# Binding a helical face with a charged rim: sixteen nanobody designs against an Orc1-like AAA ATPase domain

The chemical problem here is a mixed surface. The site offers small greasy patches along its helices, but acids and arginines sit close around them. A binder has to bury nonpolar side chains in the patches while placing the right charge, or none, beside each charged neighbor.

The target is the Orc1-like AAA ATPase domain-containing protein from Euzebya, and the binder is a nanobody (VHH). Every structure and every outcome below is computed from models, and none has been tested at the bench. Residues are counted sequentially along each chain shown, not by an antibody numbering scheme.

Target: MTPFVGRRREVDALTARAVAGLDGESGVVVVAGPPGIGKSTLVDVVLAPLRSRDPIEVRHAHPDVPGWGLAALRGLIPPALVPPAPHIVVLEDLERLPLPALLALPEAVEGVRAARLLVIAQLCTTEDTPAAVHRMLEDPRLEVTRLRPLSSRDVEEMVVSAGLGAPGGRVSRAVQRATDGNPGLVRALVDTLVAEGAAS

Starting nanobody: EVQLVESGGGVVQPGGSLRLSCAASGSFDSINLMAWYRQAPGKQRELVALITGDGSISSADSVKGRFTISRVNAKDTVYLQMNSLRPEDTALYYCYMSAYGGASLEPYWGQGTLVTVSS

On the target, V11, V19, A20 and P49 supply much of the nonpolar surface. R8, R53 and R153 bring positive charge, and D12, D23, D154 and E157 bring negative charge. In the starting design, CDR1 meets R8, D12, T15 and P49, CDR2 lies near V19 and D23, and CDR3 runs along the target's loop from P3 to R8. Each design below is compared with the parent, meaning the best design so far.

## 1. Y100W

Y100 sits in CDR3. In the parent, here the starting design, it packs against the target's R8 and D12, and its side chain hydrogen-bonds to D12 and to the backbone of R8. The edit swaps one aromatic ring for a larger one.

The new design scores above the parent and replaces it, so W100 is carried forward. W100 keeps the hydrogen bond to D12 and now packs on G6, R8, V11 and D12. Elsewhere, the binder's S58 loses its hydrogen bond to D23. The likely gain is the larger nonpolar surface, which reaches V11.

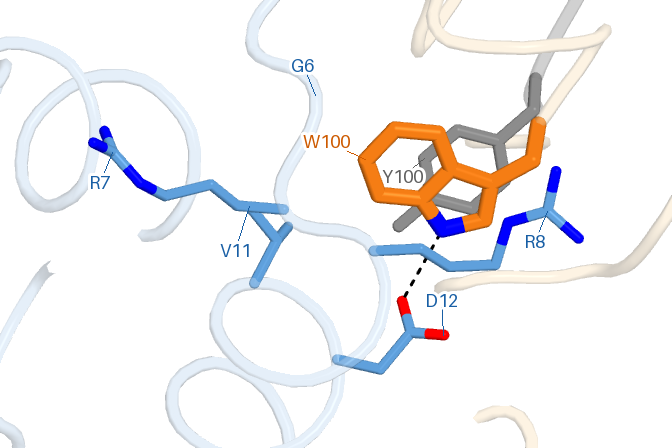
Close-up of Y100W, old side chain gray and new one orange, with the target's G6, R7, R8, V11 and D12 in blue. Dashes in these pictures mark polar contacts in a single prediction; the description keeps to bonds found in a majority of the models.

## 2. W100Q

The same position changes again. W100 now packs on G6, R8, V11 and D12 and hydrogen-bonds to D12. Glutamine is polar, uncharged and has no ring.

This design is predicted to bind far more weakly, and the parent stays. Q100 keeps only its packing on R8, while the binder's L33 loses its contact with P49 and K64 its salt bridge with D23. Glutamine probably offers too little nonpolar surface to replace the ring.

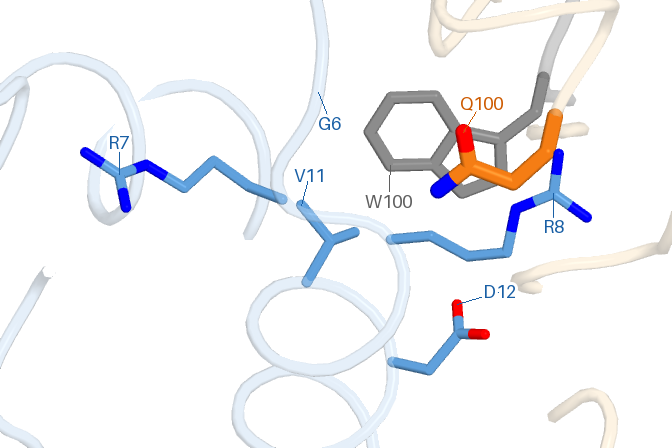
Close-up of W100Q, with the target's G6, R7, R8, V11 and D12.

## 3. L33M

L33, in CDR1, packs on the target's T15 and P49. Methionine is also nonpolar and similar in size, but more flexible.

By the score, the two are level, so the parent keeps L33. M33 still packs on P49 but no longer on T15. One nonpolar side chain seems able to stand in for the other here.

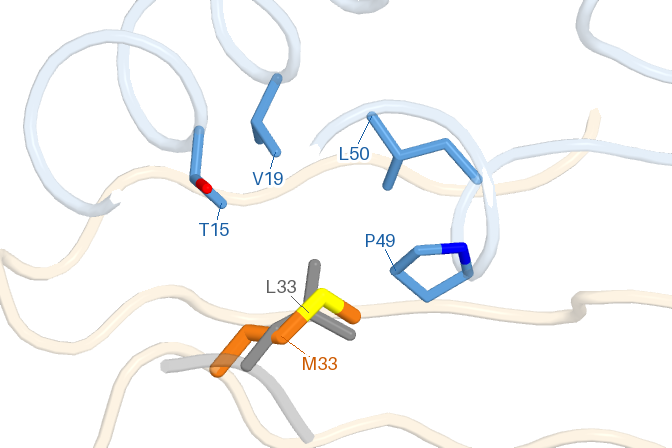
Close-up of L33M, with the target's T15, V19, P49 and L50.

## 4. N32D and L33G

Two neighbors in CDR1 change together. N32 hydrogen-bonds to D12 and T15 and packs on T15, while L33 packs on T15 and P49. The edits put an acid at 32 and remove the side chain at 33.

The double edit ranks far lower than the parent and is dropped. The model gives no trustworthy placement for this variant, so there are no new contacts to read. An acid near D12 and the loss of leucine's nonpolar surface are both plausible causes, and this design cannot separate them.

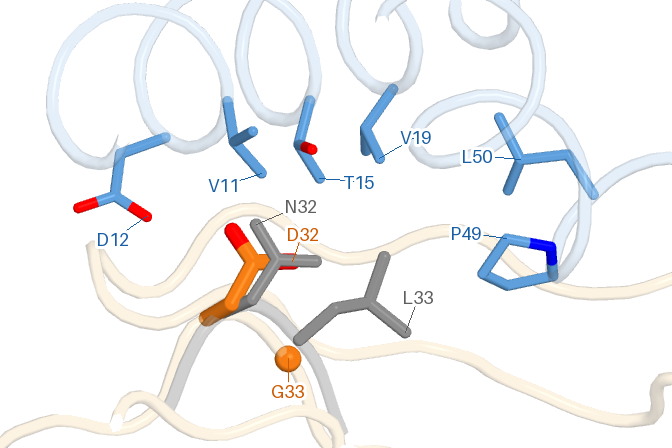
Close-up of N32D and L33G, with the target's V11, D12, T15, V19, P49 and L50.

## 5. S30T and G102L

S30, in CDR1, makes only slight contact with R8. G102, in CDR3, hydrogen-bonds to R8 through its own backbone. Threonine adds a methyl group at 30, and leucine adds a nonpolar side chain at 102.

There is no real difference in score, and neither edit is kept. T30 hydrogen-bonds to R8, and L102 keeps the backbone hydrogen bond to R8 while packing on S161. The binder's G101 also gains a backbone hydrogen bond to R8. These contacts look like additions, yet they don't explain why the score fails to move.

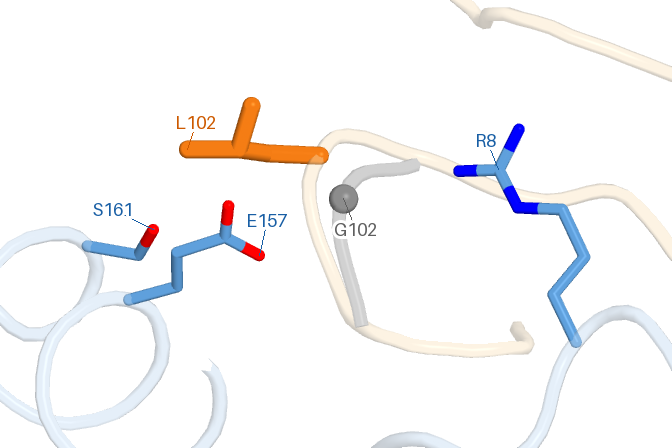
Close-up of G102L, with the target's R8, E157 and S161.

## 6. G102P

Now G102 changes alone. In the parent it still contacts R8 through a backbone hydrogen bond. Proline is the most rigid replacement available.

The result matches the parent, which stays as it was. P102 loses the hydrogen bond and hardly meets R8, but G101 next to it gains a backbone hydrogen bond to the same residue. That substitution may be why the loss costs so little.

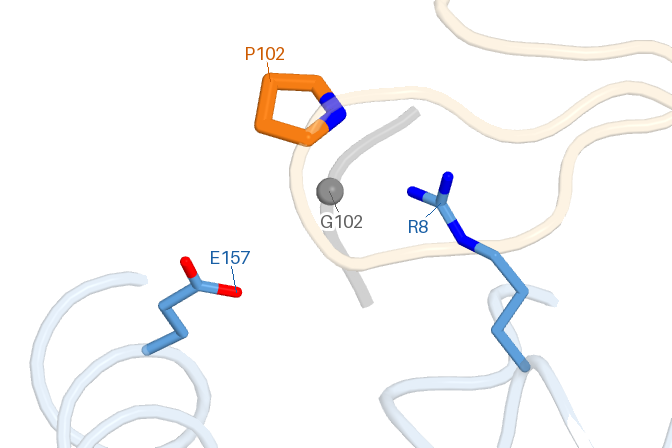
Close-up of G102P, with the target's R8 and E157.

## 7. D29Y and Y96G

D29, in CDR1, forms a salt bridge with the target's R8. Y96, at the start of CDR3, packs on P49. The edits replace the acid with a neutral aromatic and strip the aromatic down to glycine.

This pair is inferior by a wide margin, and the parent stands. The model finds no reliable pose, so nothing can be said about new contacts. Losing the charge pair with R8, losing the ring against P49, or both could be responsible.

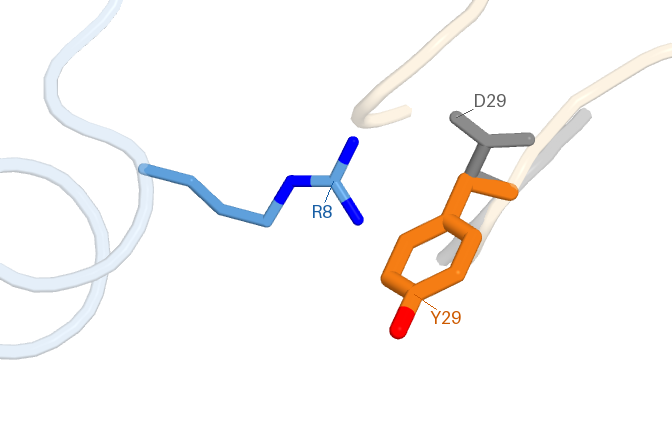
Close-up of D29Y, the variant laid onto the earlier design's pose, with the target's R8.

## 8. S104G

S104, in CDR3, only grazes the target's F4. Glycine removes its small polar side chain and makes the loop more flexible.

The score stays about where it was, so S104 remains. G104 makes slight contact with F4 and V5. Nearby, W100 loses its packing on G6, and G102 and A103 lose backbone hydrogen bonds to R8 and G6. Those losses would suggest a penalty, so the contacts don't account for the even result.

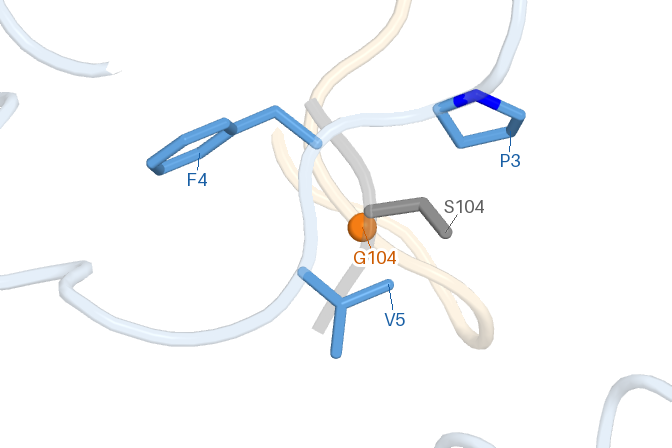
Close-up of S104G, with the target's P3, F4 and V5.

## 9. A103R

A103, in CDR3, uses its backbone to hydrogen-bond with G6 and E157, while its methyl side chain adds little. Arginine brings length and positive charge to a spot near D154 and E157, but also near R153.

The edited design is superior by the score and becomes the parent, now carrying W100 and R103. R103 keeps the backbone hydrogen bond with G6, forms a salt bridge with D154, and packs on R153, D154 and E157, despite the like charge of R153. W100 also picks up packing on R7, S104 hydrogen-bonds to E157, and L105 packs on F4, while K64 loses its salt bridge with D23. The likeliest benefit is the opposite charge facing D154.

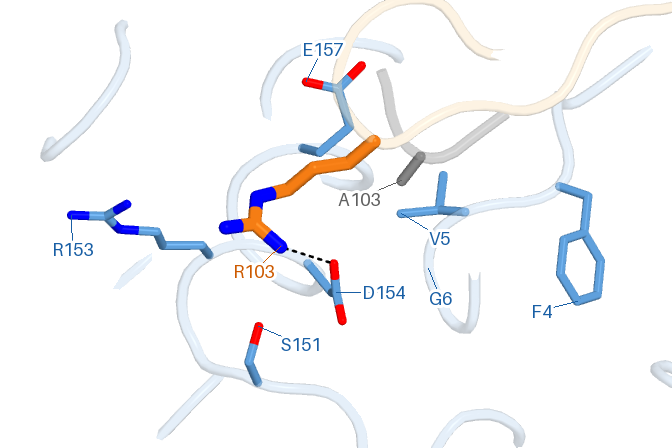
Close-up of A103R, with the target's F4, V5, G6, S151, R153, D154 and E157.

## 10. L50E

The binder's L50, in CDR2, packs on the target's V19. Glutamate is of comparable length but negatively charged.

Binding is predicted to be much weaker, and the edit is discarded. No dependable pose comes out of the model. A charged side chain is probably a poor match for nonpolar V19.

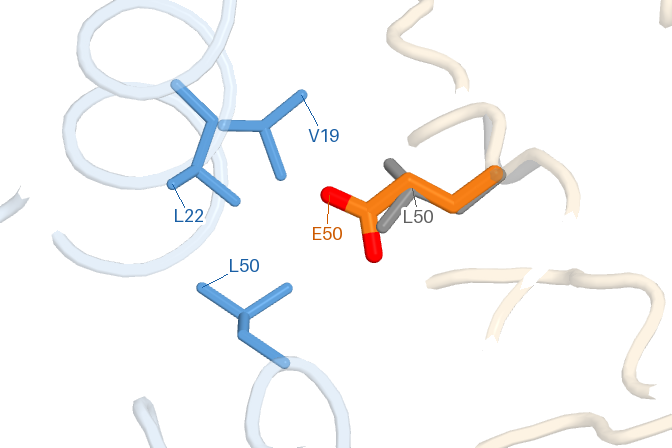
Close-up of L50E, the variant laid onto the earlier design's pose, with the target's V19, L22 and L50.

## 11. T52G

T52, also in CDR2, packs on V19 as well. Glycine removes the side chain altogether.

The design ranks alongside the parent, which keeps T52. G52 has no lasting contact with the target, but the binder's S56 and S58 now pack on V19, and S58 reaches L22. Those neighbors may make up for what threonine gave.

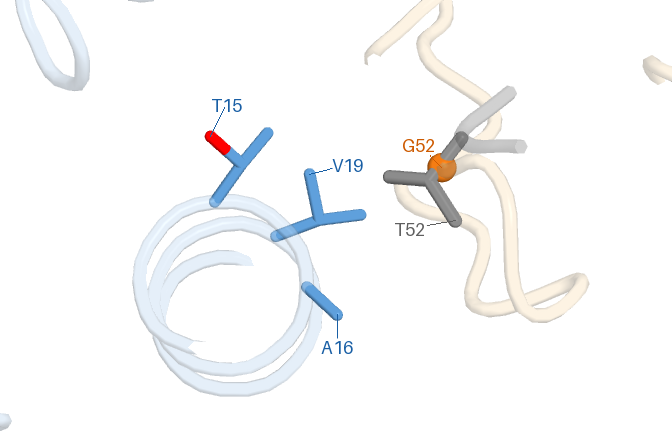
Close-up of T52G, with the target's T15, A16 and V19.

## 12. N32H

N32 returns, this time alone. It hydrogen-bonds to D12 and T15 and packs on T15. Histidine is larger and aromatic, and still able to hydrogen-bond.

Neither version pulls ahead, and N32 stays. H32 packs on V11, D12 and T15 and keeps a hydrogen bond to T15, but the one to D12 is gone, as is W100's packing on R7. Extra packing may be offsetting the lost polar contact.

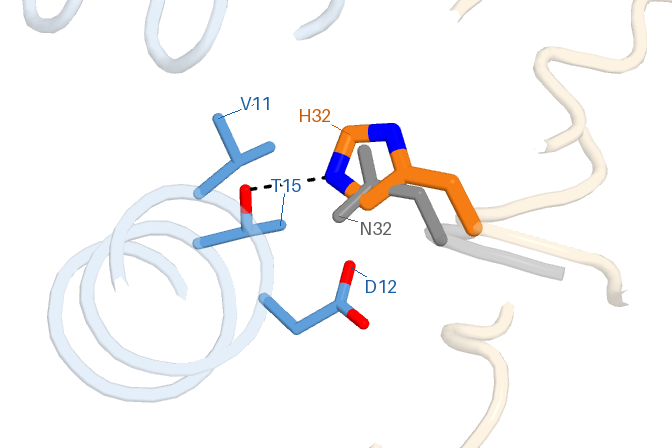
Close-up of N32H, with the target's V11, D12 and T15.

## 13. W100Y

This edit restores the original tyrosine, but beside R103. W100 packs on G6, R7, R8, V11 and D12 and hydrogen-bonds to D12.

This time the two rings score about equally, and the parent keeps tryptophan. Y100 packs on G6 and R8, and its side chain hydrogen-bonds to the backbone of both. New polar contacts may compensate for the smaller packing surface, so tryptophan's earlier advantage seems to depend on its surroundings.

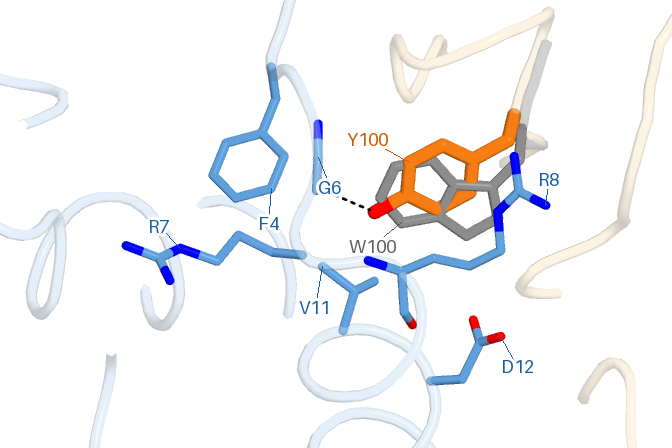
Close-up of W100Y, with the target's F4, G6, R7, R8, V11 and D12.

## 14. L50F and S58E

Two CDR2 positions change. The binder's L50 packs on V19, and S58 lightly touches V19, L22 and D23. Phenylalanine is a larger nonpolar group, and glutamate adds negative charge.

The pair falls far below the parent and goes no further. F50 packs on V19, L22 and the target's own L50, while E58 packs on D23 with like charges close together. That repulsion is a reasonable suspect, but F50 was never tried alone and may share the blame.

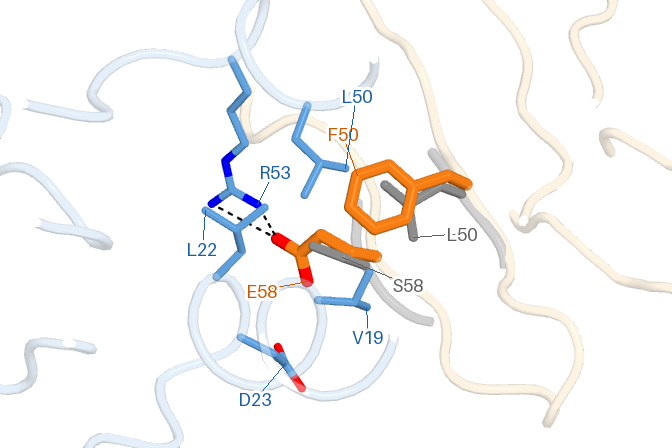
Close-up of S58E and L50F, with the target's V19, L22, D23, L50 and R53.

## 15. W100E

W100 still packs on G6, R7, R8, V11 and D12 and hydrogen-bonds to D12. Glutamate could in principle pair with R7 or R8, but it also brings an acid towards D12.

It ranks far lower, and W100 remains. The model offers no credible placement for E100. As with glutamine, the loss of the aromatic surface is the simplest explanation.

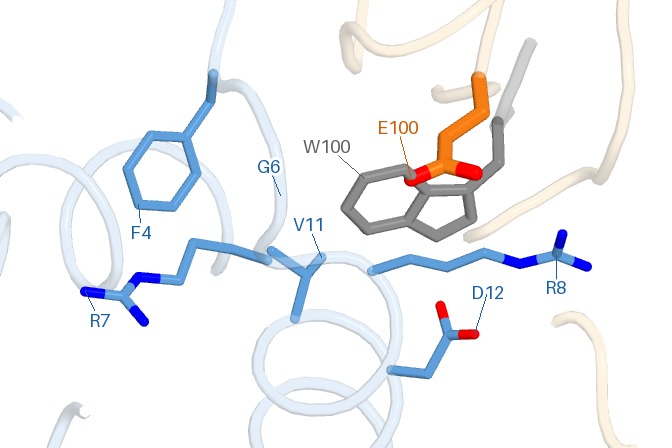
Close-up of W100E, with the target's F4, G6, R7, R8, V11 and D12.

## 16. S56R and G102R

S56, in CDR2, makes light contact with A16 and V19. G102 hydrogen-bonds to R8 through its backbone. Both become arginine, one near the target's E25 and the other near R8.

This design is predicted to bind more tightly than the parent, and both edits are kept. R56 packs on V19 and A20 and forms a salt bridge with E25. R102 simply retains the backbone hydrogen bond to R8, while S30 and G101 gain hydrogen bonds to R8 and S104 loses its own to E157. The new contacts point to R56, though the edits were not separated.

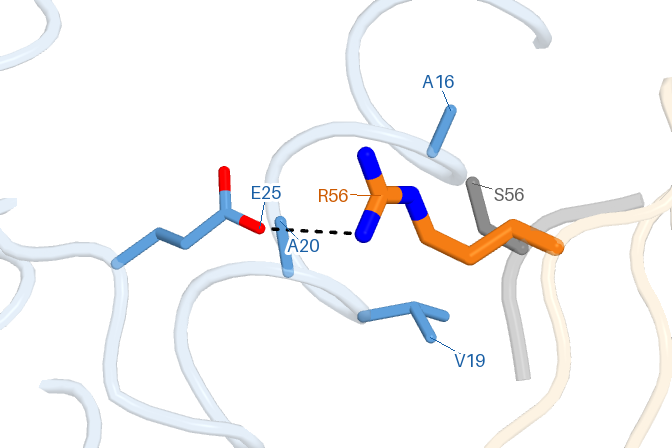
Close-up of S56R, with the target's A16, V19, A20 and E25.

## The best design

The last design is the best overall, and it ranks far above the start. It carries Y100W, A103R, S56R and G102R.

Final nanobody: EVQLVESGGGVVQPGGSLRLSCAASGSFDSINLMAWYRQAPGKQRELVALITGDGRISSADSVKGRFTISRVNAKDTVYLQMNSLRPEDTALYYCYMSAWGRRSLEPYWGQGTLVTVSS

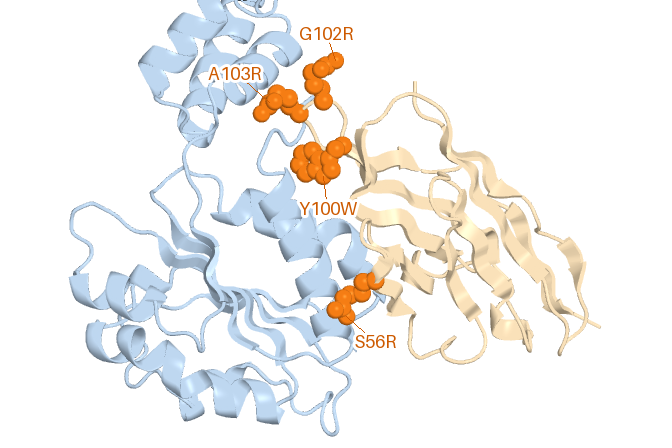
The whole final complex, target pale blue and binder pale orange, with the side chains that differ from the start as orange spheres.

## What this target wants from a binder

The predictions favor an aromatic side chain at binder position 100, against the target's G6 and R8. Tryptophan and tyrosine both serve, with tryptophan ahead in one of two comparisons, while glutamine and glutamate do badly.

At 33, facing P49, leucine and methionine are equally good. At 50, against V19, leucine is the safe choice: glutamate is strongly disfavored, and phenylalanine is unproven because it was tried only alongside S58E.

Charge pays where it meets its opposite. Arginine at 103 suits D154, and arginine at 56 probably suits E25, though it arrived together with G102R. Acids near D12 or D23 are best avoided, a caution that rests partly on paired edits. Keeping D29 opposite R8 and Y96 against P49 is also sensible, although those two were only changed together.

Other positions are forgiving. N32 tolerates histidine, T52 and S104 tolerate glycine, and 102 accepts proline, so effort is better spent on the aromatic, nonpolar and charge-paired positions.